The target was pseudoazurin from Roseitalea, a member of a family of small copper proteins that carry electrons.

Its binding site combined loops with short helical stretches, presenting a largely hydrophobic patch bordered by charged side chains. The binder was an antibody Fv. All structures and binding outcomes described here were estimated by computation, and none was measured.

Target sequence: MVFEPDFLRIEPGDTVKFIATDPAHNAESILEMIPEGAETFKGKINEEIEVTFDVEGLYGIKCLPHYAMGMVMTVAVGDVTEVPQNYLEGRIPPRARERFETQLSNL

Starting Fv: VH: QVQLVESGGGLVKPGGSLRLSCAASGFTFDDDWATWIRQAPGQGLEWVSYILDDGELIYYADSVKGRFTISRDNAKNSLFLQMNSLRVEDTAVYYCARFSQYVDSIVWGQGTTVTVSS VL: DIQMTQSPSSLSASVGDRVTITCRASQSISSLNNWYQQKPGKAPKLLIYANYYLDSGVPSRFSGSGSGTDFTLTISSLQPEDFATYYCQQRDVNLRWTFGQGTRLEIK

The two are predicted to dock like this:
Amino acid sequence: MVFEPDFLRIEPGDTVKFIATDPAHNAESILEMIPEGAETFKGKINEEIEVTFDVEGLYGIKCLPHYAMGMVMTVAVGDVTEVPQNYLEGRIPPRARERFETQLSNL
Amino acid sequence: QVQLVESGGGLVKPGGSLRLSCAASGFTFDDDWATWIRQAPGQGLEWVSYILDDGELIYYADSVKGRFTISRDNAKNSLFLQMNSLRVEDTAVYYCARFSQYVDSIVWGQGTTVTVSS
Amino acid sequence: DIQMTQSPSSLSASVGDRVTITCRASQSISSLNNWYQQKPGKAPKLLIYANYYLDSGVPSRFSGSGSGTDFTLTISSLQPEDFATYYCQQRDVNLRWTFGQGTRLEIK
């Protein structure tokens, strides 16, 4: 249960398409893990969505039904080099936290 | 303290219906699994159904699919199981449970007994 | 559906023994196998989640291991309060959950 890729660096204004290749997946932003001023998004289960990322920063993304299994992704928009203070301090399942920490090593 | 309390169990004849209720206190179901699990007398645990994320994802065990309907009412902070076309093999203690994404928040009710007998 | 088969179905052991209970899935599952303890007349209690994470307040003598199809619960030094029935559970890819049939642990 993973996003592929599970880390992506893009430029502001770029669009990412989240494709549901298997049943029972979605992509949604984690509220406490998006840049200030960015819009949240939440795809429906089995829905293919496109998200345009206008605000620079780090975005934490989960598959809601598989969050506890570590199905998470990081999108870095722009020239992000640092993890914001308190980025990982919310309630994060242990497997997902391990995945985020690995993903963030790509900064 | 977080708590789940089941109600609505009882004796019913085969082919009958019952509606189970589960009231939550001390927490809300939010994005966790609100779940029904049953245990027949002297038997193991069997997952029955869950509802995730306000109804975006609902799954049933094959043994109950088409006969049982899970639902929740956020205003009442409650979970329900409508059981139709009941069979003798549905006889069990029915537990309501919240399974957290974070697993440190799993909460079980005390169970309510359903007996299906002629 | 994925079947979860526990071995043994029951066992007797003495206080201080190392006890091992196994669970086999009928097909490979991701790393989300849970273990539960249940005492007579009580709701189940979570011990191990996601194969090997210890739930809060569970004694360190309990441990979990395995992946894919084979999972193990170990009690390193059996205590009198560990007399119970133990269940494994998968929460995997098809999102329909399955429990093992249970292992009844009796103290000799």

Residues are numbered sequentially along each chain, not by an antibody convention. Binder residues carry the prefix VH or VL, and all others belong to the target. Each design was made from the best so far, the incumbent, and compared with it.

## Design 1

VH Gln101→Thr in CDR-H3 was paired with VL Ser30→Tyr in CDR-L1. The glutamine had hydrogen-bonded to the backbone of target Leu64 and Ala68, while the serine had only grazed Met69. In the prediction, the pair seemed inconsequential for binding, and it was not kept.

The threonine rested against Leu64 without those hydrogen bonds, and the tyrosine lay against Met69. Added packing may have offset lost polar contacts, although the two effects could not be separated.

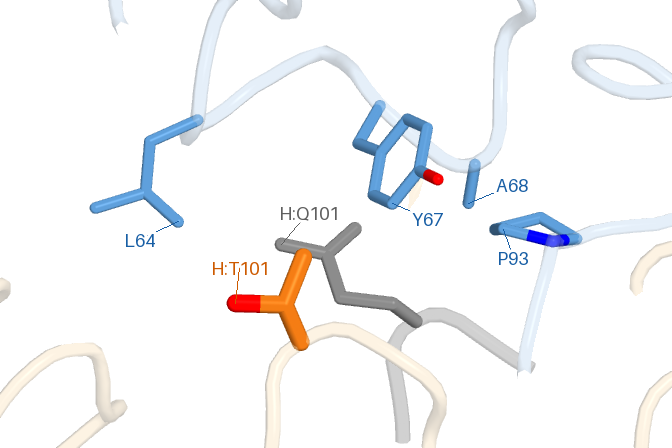
VH Gln101→Thr, with the old side chain in gray, the new one in orange, and target Leu64, Tyr67, Ala68 and Pro93 in blue. These views use one predicted model apiece and draw its polar contacts as dashes; some don't hold up in repeat predictions, and the text doesn't count them.

## Design 2

VH Tyr102→Trp enlarged a CDR-H3 ring that lay against target Tyr67, Arg91, Ile92 and Pro93. The variant was predicted to be about as good a binder as the incumbent, so the tyrosine stayed.

Tryptophan kept all those partners except Ile92, suggesting that either aromatic ring could cover this surface.

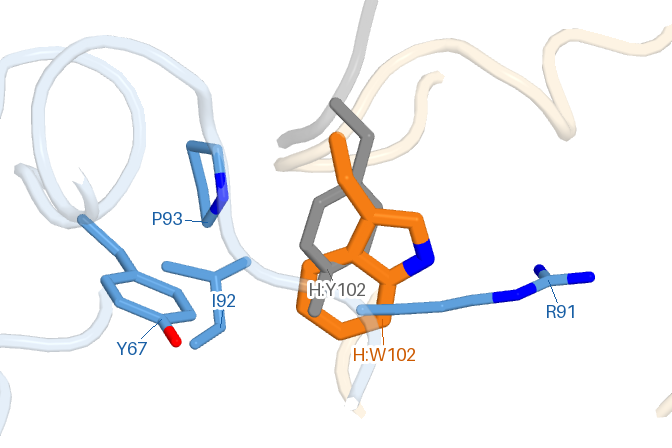
VH Tyr102→Trp beside target Tyr67, Arg91, Ile92 and Pro93.

## Design 3

VL Leu95→Phe replaced a CDR-L3 leucine nestled against target Ala24, Pro65 and His66. By the prediction, it probably left the Fv binding less tightly, and it was dropped.

The complex could not be modelled reliably, so the new contacts were unknown. A rigid ring may have been too bulky for the space that leucine filled.

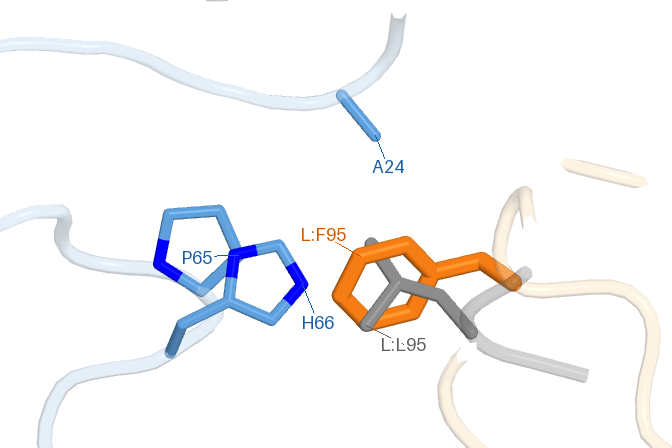
VL Leu95→Phe with target Ala24, Pro65 and His66.

## Design 4

VH Glu56→Ser removed a CDR-H2 charge that lightly touched target Lys44 and Ile45. With serine in place, predicted binding was about the same, and the incumbent stood.

The serine brushed only Ile45, and several other contacts shifted. The glutamate had apparently contributed little despite the nearby lysine.

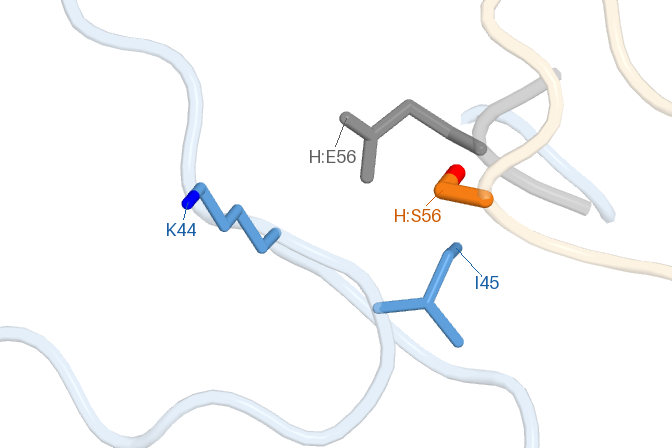
VH Glu56→Ser near target Lys44 and Ile45.

## Design 5

VL Ala50→Asp in CDR-L2 accompanied VL Val93→Ile in CDR-L3. The alanine had no lasting target contact, and the valine had leaned on Met1. With both mutations present, the Fv's hold was expected to stay much the same, and neither was retained.

The aspartate approached target Arg95 without forming a salt bridge, and the isoleucine merely skimmed Met1. Neither appeared to add a substantial interaction.

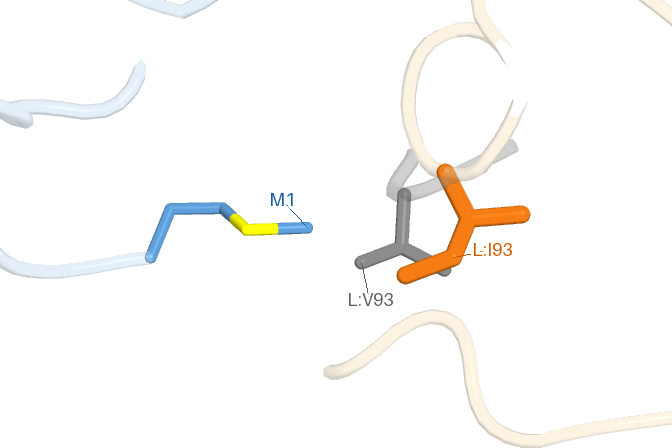
VL Val93→Ile beside target Met1.

## Design 6

VL Tyr53→Glu replaced a CDR-L2 residue that covered target Pro94 and hydrogen-bonded to Glu98. The mutation left computed binding essentially unchanged and was not adopted.

The glutamate made no persistent contact, which suggested that the tyrosine's interactions had been dispensable.

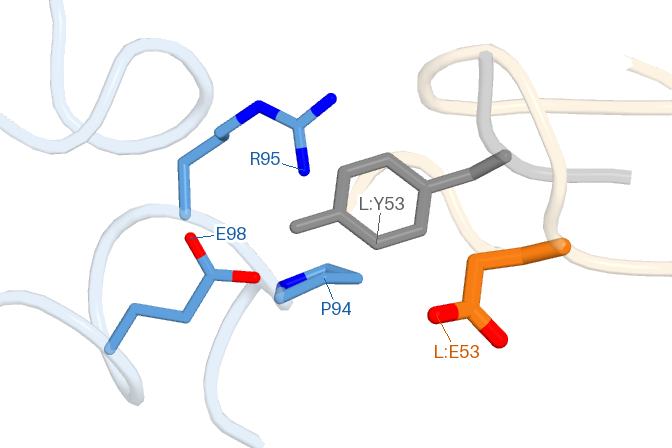
VL Tyr53→Glu with target Pro94, Arg95 and Glu98.

## Design 7

VL Leu32→Phe altered a CDR-L1 residue that touched target Met69. Placed in the incumbent, it seemed to matter little to predicted binding, so the starting Fv remained the incumbent.

The ring reached Ala68 and Arg95 as well as Met69. The position apparently accepted either hydrophobic side chain, with no reward for broader contact.

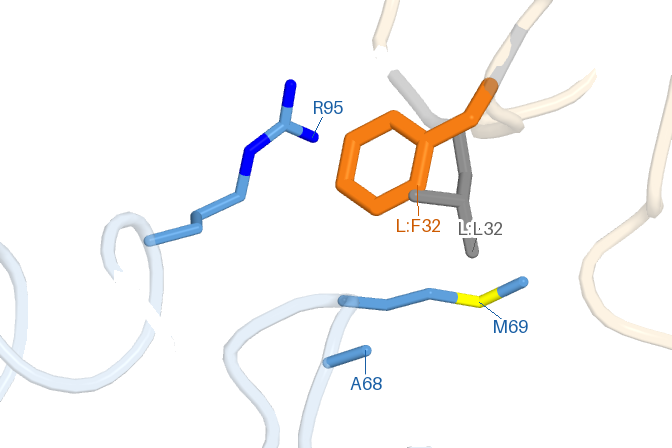
VL Leu32→Phe beside target Ala68, Met69 and Arg95.

## Design 8

VL Trp97→Tyr changed a CDR-L3 residue that had no stable contact with the target. The variant was predicted to be a better binder and became the incumbent.

The tyrosine did not engage the target either. Elsewhere, VH Gln101 gained a hydrogen bond to Lys62 and a backbone-to-backbone bond with Ala68, and traded its bond to Leu64 for packing. VH Asp53 lost touch with Leu64, and VH Tyr102 with Ile92. The smaller ring may have acted indirectly, letting CDR-H3 settle differently.

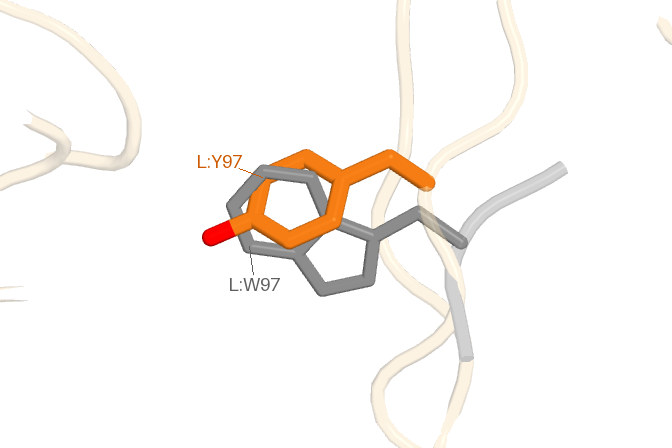
VL Trp97→Tyr, with no target residue near enough to be drawn.

## Design 9

VL Ser30→Asp was combined with the framework mutation VL Tyr49→Leu. In the incumbent, the serine's backbone hydrogen-bonded to target Arg95, while the tyrosine had no consistent contact. The pair probably left the modelled Fv binding less tightly, and it was discarded.

Neither new residue held on to the target. Losing the bond to Arg95 was a plausible cause, but so was altered framework support for the loops.

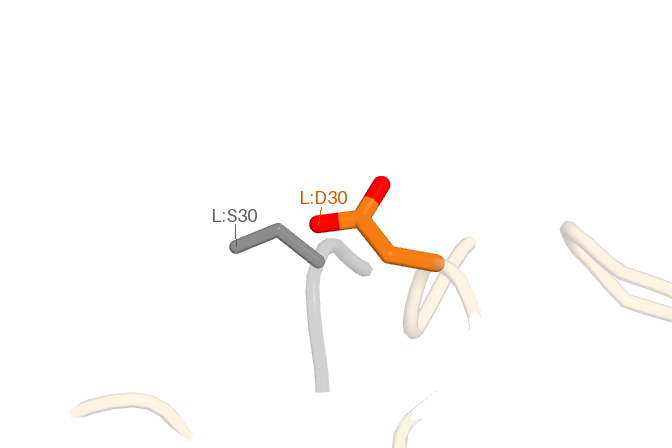
VL Ser30→Asp, with the old binder superimposed on the new pose and no target residue near enough to be drawn.

## Design 10

VL Arg91→Phe and VL Val93→Ser both changed CDR-L3. The arginine had hydrogen-bonded to the backbone of target Pro65 and lain against Met69, and the valine had touched Met1. With both in place, predicted binding was stronger, and the pair was carried forward.

The phenylalanine grazed Met69, and the serine's backbone hydrogen-bonded to His66. In CDR-H3, VH Val103 met Ala68, while target Arg91 gained a salt bridge with VH Asp104 and a hydrogen bond with VH Ser105. Removing a positive charge from beside the hydrophobic patch may have helped, but neither mutation could be credited alone.

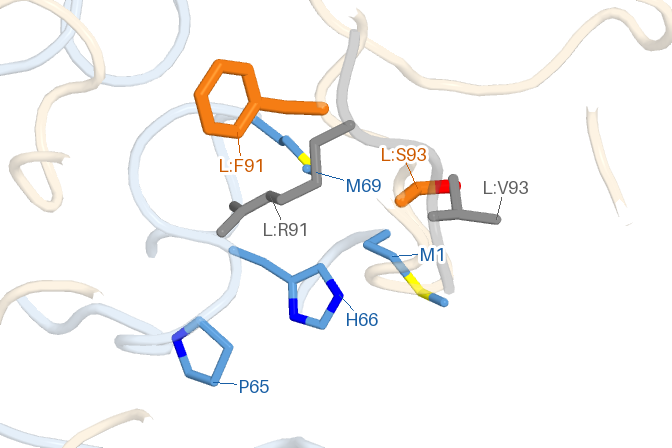
VL Val93→Ser and VL Arg91→Phe with target Met1, Pro65, His66 and Met69.

## Design 11

VH Leu52→Phe in CDR-H2 came with VH Asp104→Thr in CDR-H3. The leucine had packed against target Leu64 and Pro65, and the aspartate had paired with Arg91. With these mutations present, the Fv's hold was predicted to loosen greatly, and both were rejected.

The phenylalanine contacted Ile45 and Pro65 but not Leu64, and the threonine only brushed Ala68. The salt bridge to Arg91 vanished, as did one between VH Asp31 and Lys42. Lost charge pairing, crowding by the ring, or both could have been responsible.

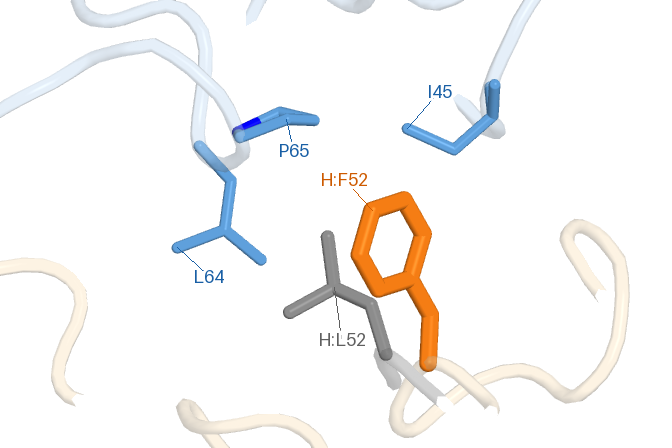
VH Leu52→Phe beside target Ile45, Leu64 and Pro65.

## Design 12

VH Val103→Gly removed a CDR-H3 side chain that rested on target Ala68. The mutation strengthened predicted binding and joined the incumbent.

Glycine scarcely reached Ala68, but VH Gln101 recovered its backbone-to-backbone bond with that residue, lost in design 10. VH Ser105 gave up its bond to Arg91. Less bulk or greater backbone freedom may have allowed the loop to fit more closely.

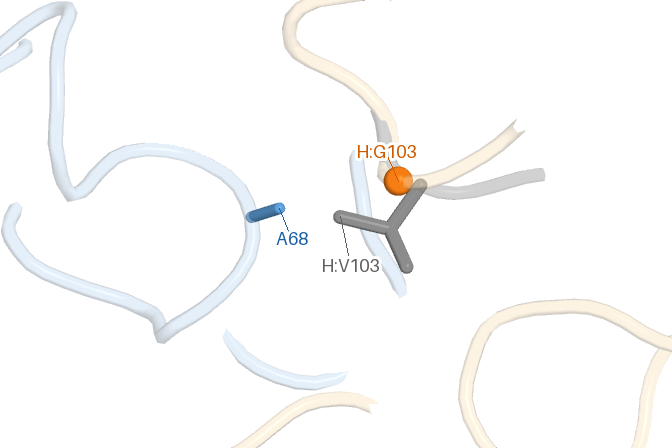
VH Val103→Gly beside target Ala68.

## Design 13

VH Gln101→Tyr replaced a residue that now hydrogen-bonded to target Lys62, touched Leu64 and Tyr67, and shared a backbone bond with Ala68. In the model it seemed strongly unfavorable to binding, so the glutamine stayed.

The tyrosine kept the backbone bond and lay against Leu64 and Pro65, but lost Lys62 and Tyr67. Since threonine had been tolerated in design 1, albeit in another background, the ring's bulk may have mattered as much as the missing hydrogen bond.

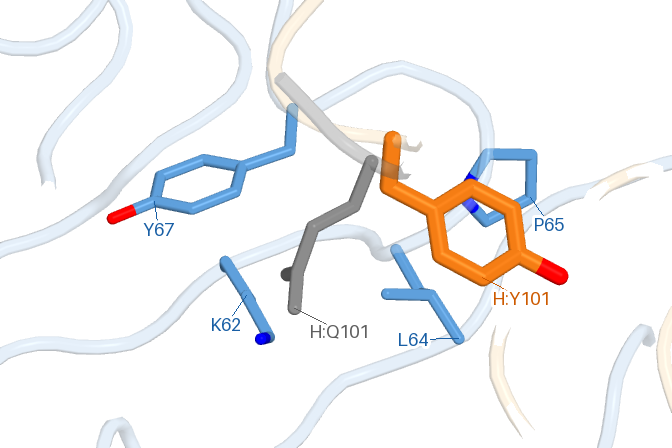
VH Gln101→Tyr with target Lys62, Leu64, Pro65 and Tyr67.

## Design 14

VH Trp33→Phe in CDR-H1 was paired with VH Ile106→Ala in CDR-H3. The tryptophan had sat against target Pro65, while the isoleucine had no regular target contact. This variant was computed to be a better binder than the incumbent and replaced it.

The phenylalanine still met Pro65, and the alanine stayed out of contact. VH Ser100 gained a hydrogen bond to Arg91, while VH Gln101 drew away from Tyr67. Smaller side chains may have eased loop packing, although the contacts did not show which mutation mattered.

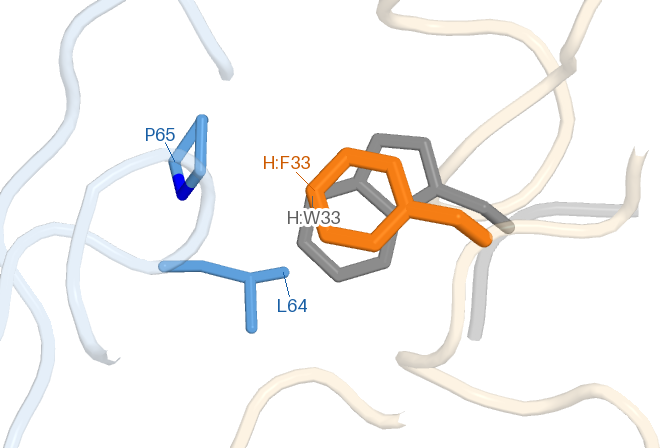
VH Trp33→Phe beside target Leu64 and Pro65.

## Design 15

VH Tyr102→Asp put a negative charge in place of the ring lying against target Tyr67, Arg91 and Pro93. By the prediction, it probably left the Fv binding far less tightly, and it was not kept.

The aspartate formed a salt bridge with Arg91 but abandoned Tyr67 and Pro93, and VH Gln101 lost Lys62 and Leu64. Together with the tolerance of tryptophan, this suggested that a charge pair could not replace broad aromatic packing here.

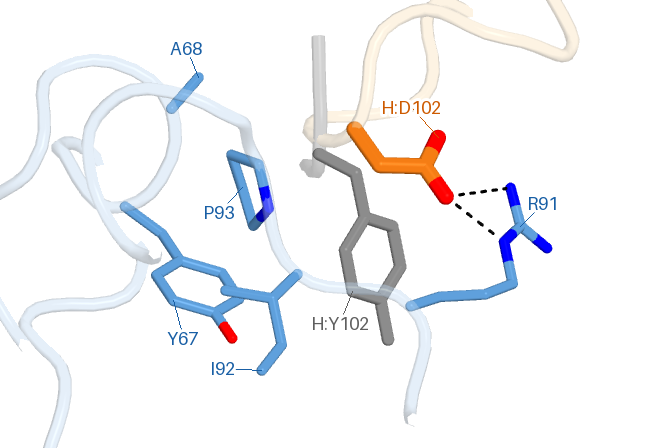
VH Tyr102→Asp with target Tyr67, Ala68, Arg91, Ile92 and Pro93.

## The final design

Design 14 was the best overall, with a confidently modelled interface and far better predicted binding than the starting Fv. It carried VH Trp33→Phe, VH Val103→Gly, VH Ile106→Ala, VL Arg91→Phe, VL Val93→Ser and VL Trp97→Tyr.

Final Fv: VH: QVQLVESGGGLVKPGGSLRLSCAASGFTFDDDFATWIRQAPGQGLEWVSYILDDGELIYYADSVKGRFTISRDNAKNSLFLQMNSLRVEDTAVYYCARFSQYGDSAVWGQGTTVTVSS VL: DIQMTQSPSSLSASVGDRVTITCRASQSISSLNNWYQQKPGKAPKLLIYANYYLDSGVPSRFSGSGSGTDFTLTISSLQPEDFATYYCQQFDSNLRYTFGQGTRLEIK

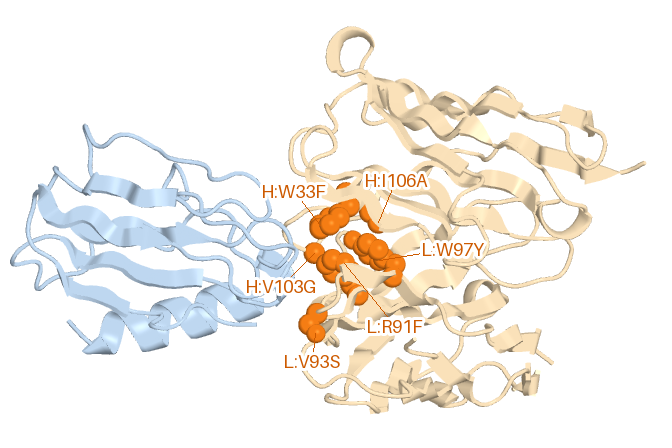
The final complex, with the target in pale blue, the binder in pale orange and the side chains that differ from the start as orange spheres.

The predictions favored hydrophobic cover for target Leu64, Pro65, Ala68 and Met69, supplied by VH Phe33, VH Leu52, VL Leu32, VL Phe91 and VL Leu95. In CDR-H3 they favored an aromatic ring at VH 102 against Tyr67, Arg91 and Pro93, flanked by glycine at VH 103 and a slender polar residue at VH 101, where glutamine bonded to Lys62 and Ala68. Acidic residues met the charged border, VH Asp104 pairing with Arg91 and both VH Asp31 and VH Asp53 with Lys42, although none was tested alone.

The predictions argued against aspartate at VH 102 and bulky rings at VH 101 or VL 95. They also disfavored VH Leu52→Phe together with VH Asp104→Thr, and VL Ser30→Asp together with VL Tyr49→Leu. Overall, they favored keeping the main contacts while trimming nearby side chains, including some that did not themselves hold the target.